The target is a bacterial protein with a ferritin/DPS domain, a fold built around a bundle of helices. The site is almost entirely helical, and the binder, an 89-residue miniprotein, meets it mainly with its beta strands.

Target sequence: MNKKLTKSVNAYIANVGLGYIKLHNLHWNVVGSQFKAVHEYLESLYDSFADVLDESAEILKMCGEQPVASLKEYLALATISELPDKSIDQKKALQIALSDLETLRDQAAAVRTLANKDDVFGIANLMEDHIENYAKQIWFLRSMLA

Starting binder: DLKLSPAQEKVVEELIKVAEEAIEKRRGKKPEKPKIYLDSGDLVFVEFDDDTVIVIYLRGKMSVEKAAEIIRKNLDDGDVIFVPVKVEN

In silico complex, binder last:
């Protein structure tokens, strides 16, 4: 498989992995009048990120490639930012989640473009599945923030 | 169809220059002019002759200065670097 595509998937994996922990931070630290709903929604988001992470790492393995698989490597490659370990208002938590999902949706689209150029249909199809779910969650987040 | 605003073009040109300089330092030789293409209006792909690709996402939150630091630090042959930059208007 093209080294360029492998590196693109690994950059995506790193952001998803960092995002998984970041969503836990938001889930634990959110405060506000809608706490229970936001707390539970953020849990559903990081549960889906666990699936995204596993699927992305395993598709690299199926292609004979090596996924990044340590927190050190995630931090080295990630381009979304972490948050301090502090309470956060529910509206701000949802705004951060929205921005990160928009970023990850478009990163998945970039991976899809590179996979299509090399006719790696498995990775392209997987990214399309991830993009569909990101679009759904972005709609939910925008609706909650309306 | 897909067009960049003047502010977006400025950010893309600055990051291309940073990448060109980083490649030149590594190779000892200025790279050929990159192939540039747009996807969805928010993604700019900058592809150099060593298969290095900078993917610039124009609706991100990262400062241009931070994106430049990442490019300088991480650029290697055949690398793909995704930078979600903020474009001020």
């Amino acid at each position: 498989m093209n080294k360029k595509l492998t590196k693109s998937v690994n950059a995506y994996i790193a952001n998803v992995g960092l995002g998984y922990i970041k969503l836990h931070n938001l889930h634990w630290n959110v405060v506000g009048s809608q706490f229970k709903a936001v707390h539970e929604y953020l849990e559903s988001l990081y549960d889906s990120f666990a699936d995204v992470l596993d699927e992305s790492a395993e598709i690299l393995k199926m292609c004979g490639e090596q996924p990044v698989a340590s927190l050190k490597e995630y931090l080295a490659l990630a381009t979304i930012s972490e948050l301090p370990d502090k309470s956060i208002d529910q509206k701000k938590a949802l705004q951060i989640a929205l921005s990160d999902l928009e970023t990850l949706r478009d990163q998945a689209a970039a991976v899809r473009t590179l996979a299509n150029k090399d006719d790696v249909f498995g990775i392209a199809n997987l990214m399309e599945d991830h993009i569909e779910n990101y679009a759904k969650q972005i709609w939910f987040l925008r609706s909650m923030l309306a | 169809d897909l067009k960049l605003s003047p502010a977006q073009e400025k950010v893309v040109e600055e990051l291309i220059k940073v990448a060109e300089e980083a490649i030149e330092k590594r190779r000892g030789k200025k790279p050929e002019k990159p192939k540039i293409y747009l996807d969805s209006g928010d993604l700019v792909f900058v592809e150099f002759d060593d298969d290095t690709v900078i993917v610039i996402y124009l609706r991100g939150k990262m400062s241009v200065e931070k994106a430049a630091e990442i490019i300088r630090k991480n650029l290697d042959d055949g690398d793909v670097i995704f930078v979600p930059v903020k474009v001020e208007n």

The site includes a basic stretch at the target's Lys3, Lys4 and Lys7, a loop at Thr79, and a helix face running from Ser99 to Lys117. On that face, Ala109, Ala110, Thr113 and Leu114 form a largely nonpolar patch beside acidic Asp106. All structures here are computed, and every effect on binding is a prediction drawn from them, not a measurement.

## Design 1

Phe45Trp with Phe82Thr is predicted to be severely damaging. In the starting binder, Phe45 on strand 2 rests against the target's Ala110, Thr113 and Leu114. Phe82 on strand 4 lies against target Thr103 and Gln107, its backbone hydrogen-bonded to Thr79. The variant has no reliable modeled placement. A larger ring may crowd the first spot, or threonine may underfill the second.

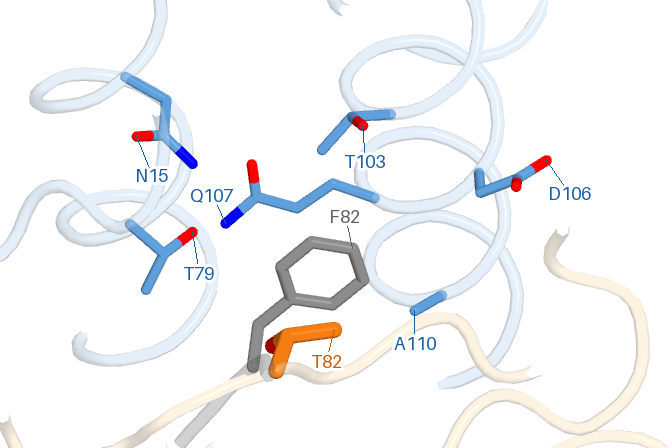
Phe82Thr near target Thr79, Thr103, Asp106, Gln107 and Ala110, with the old side chain gray, the new one orange and target residues blue. Dashes in these pictures mark polar contacts in a single prediction; the text follows the consensus of the predictions, so the two can differ.

## Design 2

Leu43Arg ranks worse than the parent sequence, the best design so far. Leu43, on strand 2, covers the target's Asp106, Ala109 and Ala110, whereas the arginine variant docks uncertainly. Despite the nearby acid, a long, charged side chain probably sits poorly over the alanines.

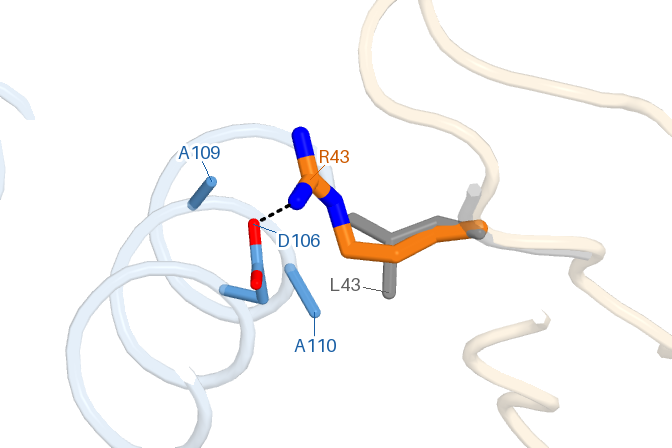
Leu43Arg with target Asp106, Ala109 and Ala110.

## Design 3

Thr52Val is predicted to be beneficial and enters the parent sequence. Neither residue at this strand 3 position consistently touches the target, and the binder's Asp79 stops packing against target Lys7. The contacts do not explain the gain, though valine may stabilize the strand.

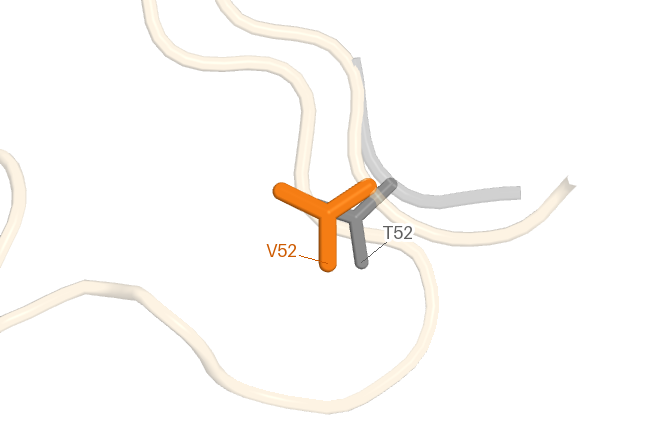
Thr52Val, with no target residue close enough to draw.

## Design 4

Phe45Ile together with Tyr57Asp ranks far worse. Phe45 had covered the nonpolar patch, and Tyr57 on strand 3 had leaned on the target's Thr103 and Asp106. No dependable complex emerges. Losing the Phe45 ring could be responsible, as could placing an acid beside Asp106.

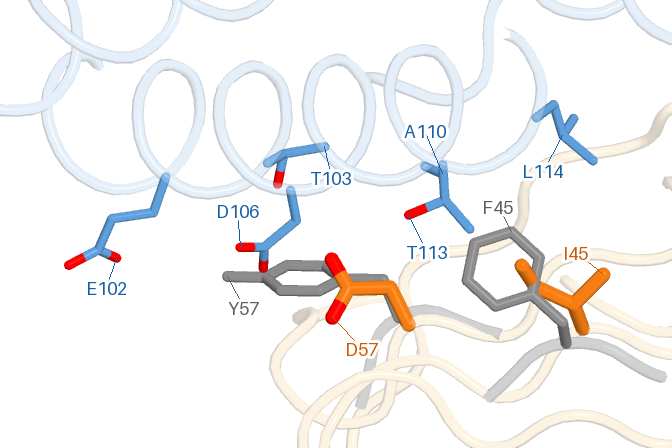
Tyr57Asp and Phe45Ile with target Glu102, Thr103, Asp106, Ala110, Thr113 and Leu114.

## Design 5

Leu43Glu is predicted to be strongly deleterious. Leucine's packing against target Asp106 and Ala110 gives way to an uncertain binding mode. Glutamate would bring negative charge close to Asp106 and a polar group onto a nonpolar surface, both plausible costs.

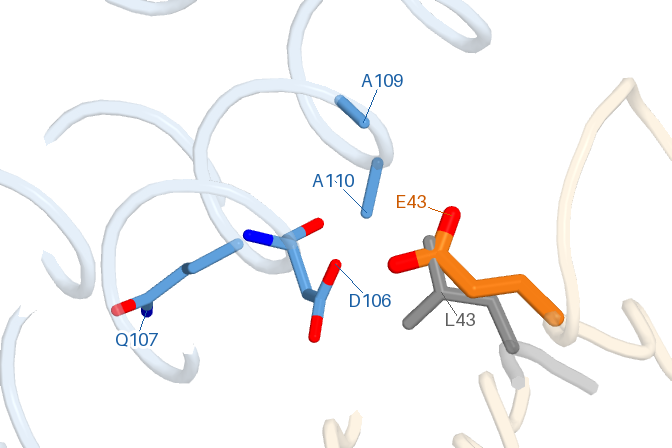
Leu43Glu with target Asp106, Gln107, Ala109 and Ala110.

## Design 6

The pair Phe45Val and Met62Gln ranks far worse. Phe45 had packed against the target's Ala110, Thr113 and Leu114, and the loop residue Met62 against Thr79. The variant cannot be placed with confidence. Both changes reduce nonpolar surface, so neither can be singled out.

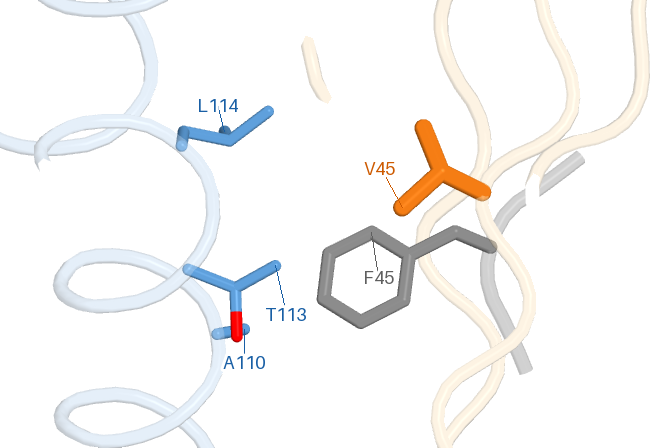
Phe45Val with target Ala110, Thr113 and Leu114.

## Design 7

Tyr37Gln is predicted to be damaging. On strand 1, tyrosine only grazes the target's Thr113, Leu114 and Lys117, while glutamine forms a hydrogen bond to Lys117. An exposed bond competes with water and may be worth less than a ring sheltering the edge of the patch.

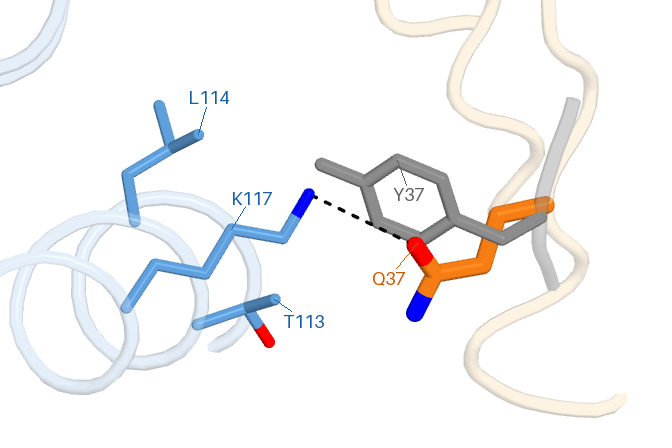
Tyr37Gln with target Thr113, Leu114 and Lys117.

## Design 8

With Ile70Gln, the binder ranks worse. Ile70, in helix 2, just brushes target Thr79, yet the variant has no trustworthy docked position. So light a contact explains little; isoleucine may instead support the binder's own fold.

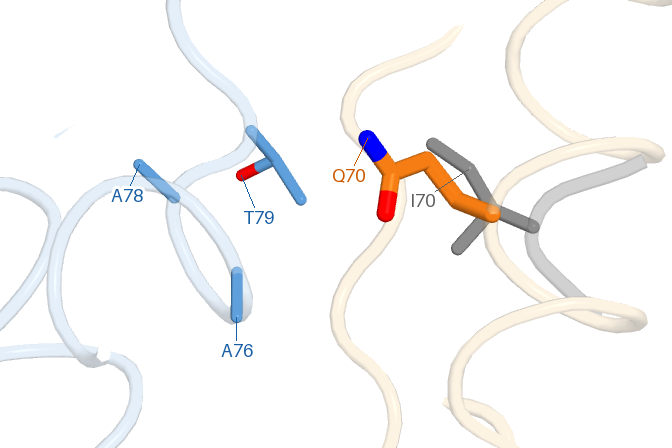
Ile70Gln with target Ala76, Ala78 and Thr79.

## Design 9

Asp77Gly is predicted to be deleterious. In the parent sequence, this loop residue's backbone hydrogen-bonds to target Lys7, but glycine keeps no lasting contact. Since glycine could make the same backbone bond, the loss may reflect a looser loop or less negative charge near the lysines.

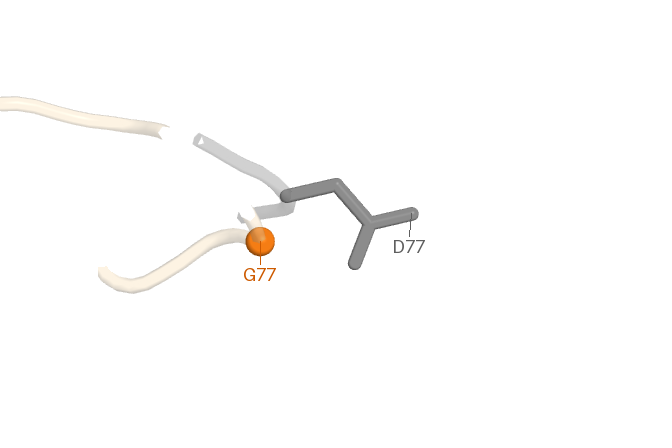
Asp77Gly, with the old binder laid onto the new pose and no target residue close enough to draw.

## Design 10

Gly78Glu is predicted to be highly advantageous and is carried forward. The loop glycine only skims the target's Lys3, Lys4 and Lys7. Glutamate packs against Lys3, and the binder's Asp76 gains a salt bridge to Lys7. Added acidity suits this basic stretch, and replacing glycine may also steady the loop.

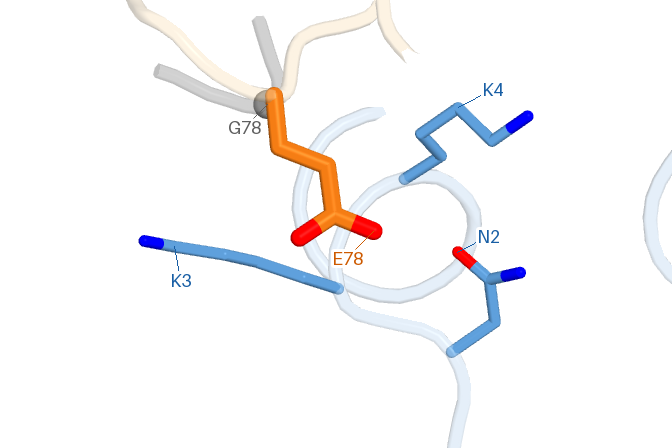
Gly78Glu with target Asn2, Lys3 and Lys4.

## Design 11

Tyr57Ser with Val64Pro is predicted to be neutral, and the parent sequence stays. Serine gives up tyrosine's contact with target Thr103 but still touches Asp106 and hydrogen-bonds to it. Position 64, in helix 2, has no steady target contact either way. Asp106 also gains a salt bridge from binder Arg59 and packing from Phe82, and is no longer close to the like-charged Asp42. Gains and losses may cancel.

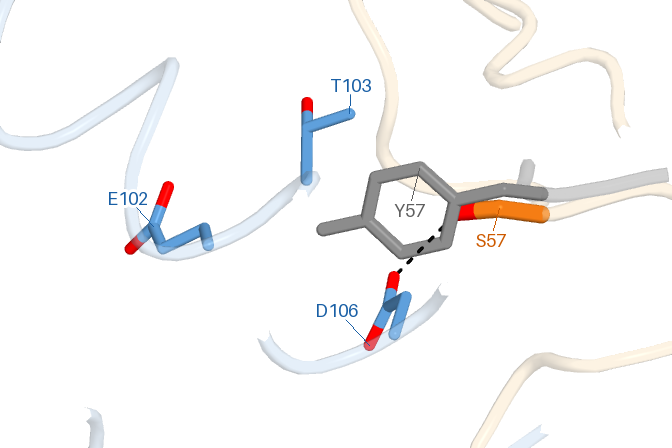
Tyr57Ser with target Glu102, Thr103 and Asp106.

## Design 12

Combining Phe45Ile and Val53Ala is predicted to be very damaging, and leaves the docking unresolved. Val53, on strand 3, makes only glancing contact with target Lys4, while Phe45 covers the nonpolar patch. Phe45 is the likelier cause, given the earlier losses involving it, though it is never changed alone.

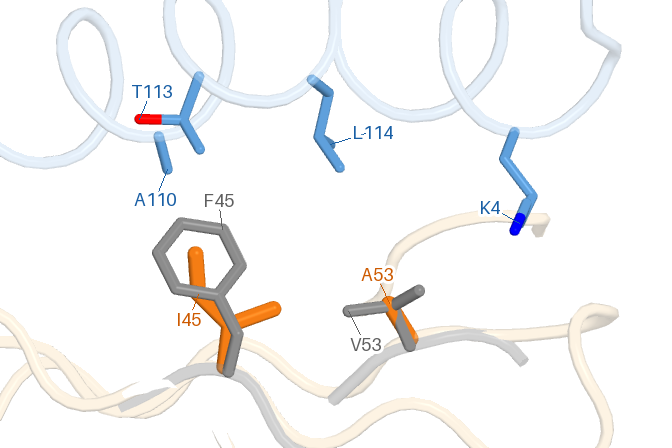
Phe45Ile and Val53Ala, laid onto the earlier design's pose, with target Lys4, Ala110, Thr113 and Leu114.

## Design 13

Leu43His ranks far worse. Leucine had fitted against target Asp106 and Ala110, and with histidine no convincing arrangement is found. Arginine, glutamate and histidine all fare poorly here, which suggests a need for nonpolar packing rather than a particular charge.

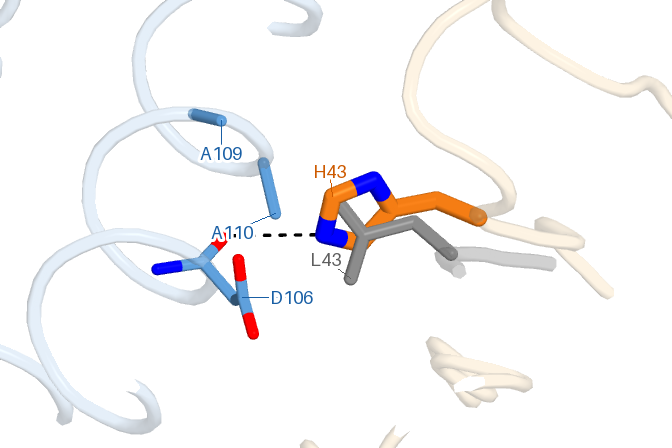
Leu43His with target Asp106, Ala109 and Ala110.

## Design 14

Asp50Glu is predicted to be tolerated, ranking about level, and is not kept. Both residues in this loop hydrogen-bond to target Lys4 through the backbone. With that bond and the charge preserved, side-chain length seems to matter little.

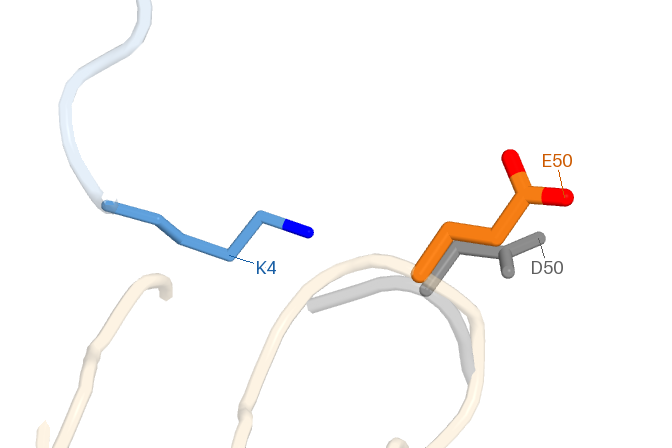
Asp50Glu with target Lys4.

## Design 15

Tyr57Ala plus Val80Ser ranks better, and both changes join the parent sequence. Alanine leaves target Thr103 and only just reaches Asp106. On strand 4, Ser80 keeps valine's contacts with target Lys4 and Ser8 but loses Leu114, which binder Val53 now packs against. Tyr37 settles on target Lys117, and Asp42 is no longer close to Asp106, although Arg59 approaches the like-charged target Arg105. Smaller side chains may let the sheet sit more snugly, but the credit cannot be divided.

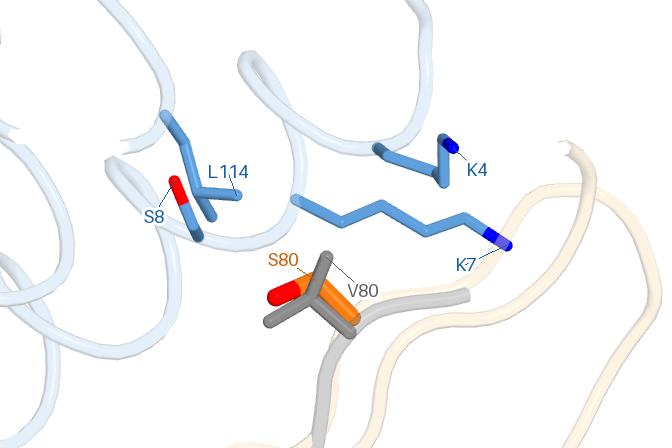
Val80Ser with target Lys4, Lys7, Ser8 and Leu114.

## Design 16

Val53Tyr is predicted to be deleterious. Tyrosine retains valine's contact with target Leu114 and adds Lys4, but the binder's Ser80 loses its packing on Ser8. The bulky ring may wedge the neighboring strand away.

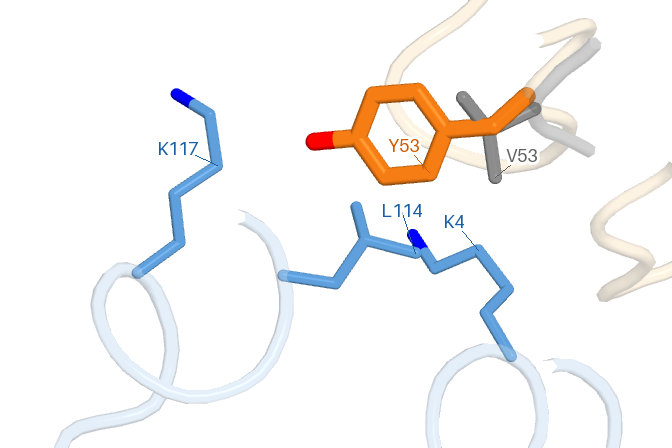
Val53Tyr with target Lys4, Leu114 and Lys117.

## Design 17

Val55Ile with Glu78Arg ranks worse. On strand 3, isoleucine packs against target Ala110, which valine scarcely reached, while binder Phe82 loses that contact. Arg78 still lies against target Lys3 but lacks the salt bridge that Glu78 makes in the parent sequence. Charge reversal beside the lysines is a likely cost, though crowding at Ala110 may contribute.

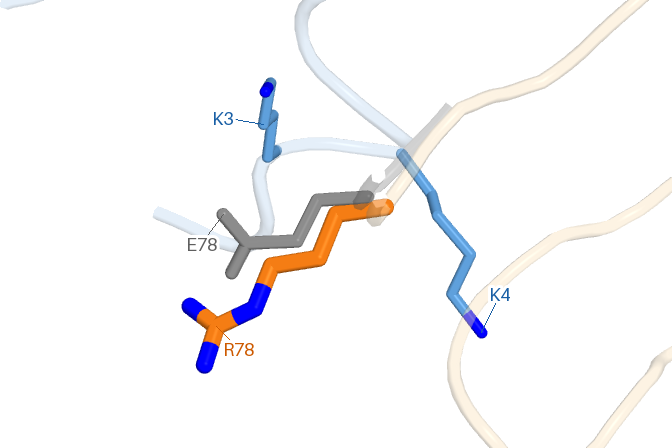
Glu78Arg with target Lys3 and Lys4.

## What the target wants

The best overall is design 15, which carries Thr52Val, Tyr57Ala, Gly78Glu and Val80Ser. It ranks far better than the start, and its interface is predicted with confidence.

Final binder: DLKLSPAQEKVVEELIKVAEEAIEKRRGKKPEKPKIYLDSGDLVFVEFDDDVVIVIALRGKMSVEKAAEIIRKNLDDEDSIFVPVKVEN

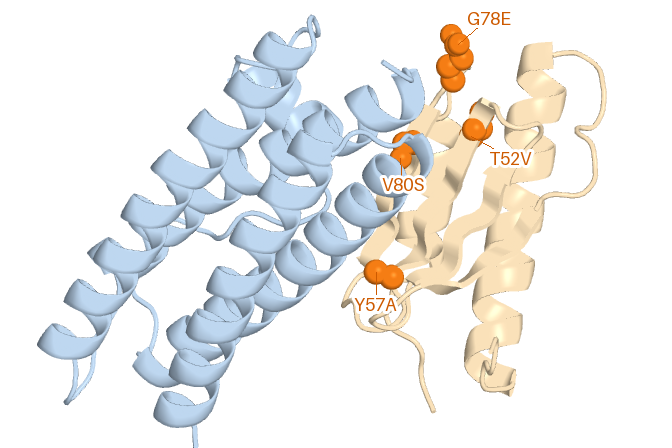
The final complex, with the target pale blue, the binder pale orange and side chains that differ from the start as orange spheres.

The predictions favor a nonpolar center, with binder Leu43 and Phe45 covering the target's Ala109, Ala110, Thr113 and Leu114. A compact Val53 and aromatic Tyr37 line the edge, where Asp39 hydrogen-bonds to Thr113. Phe82 lies across target Asp106, Gln107 and Ala110, Arg59 pairs with Asp106, and Met62 and Pro84 meet Thr79. The evidence for Leu43 is direct, whereas that for Phe45, Met62 and Phe82 comes from paired changes.

Toward the target's lysines, the models favor acids: binder Glu78 pairs with Lys3, Glu47 with Lys4 and Asp79 with Lys7, while Asp50 and Asp77 add backbone hydrogen bonds. Small residues at 57 and 80 do well together, and valine at 52 and isoleucine at 70 are preferred despite little or no target contact.

The predictions argue against polar or charged residues at binder position 43, replacing Phe45, glutamine at 37 or 70, bulk at 53, glycine at 77 or 78, and probably positive charge facing Lys3.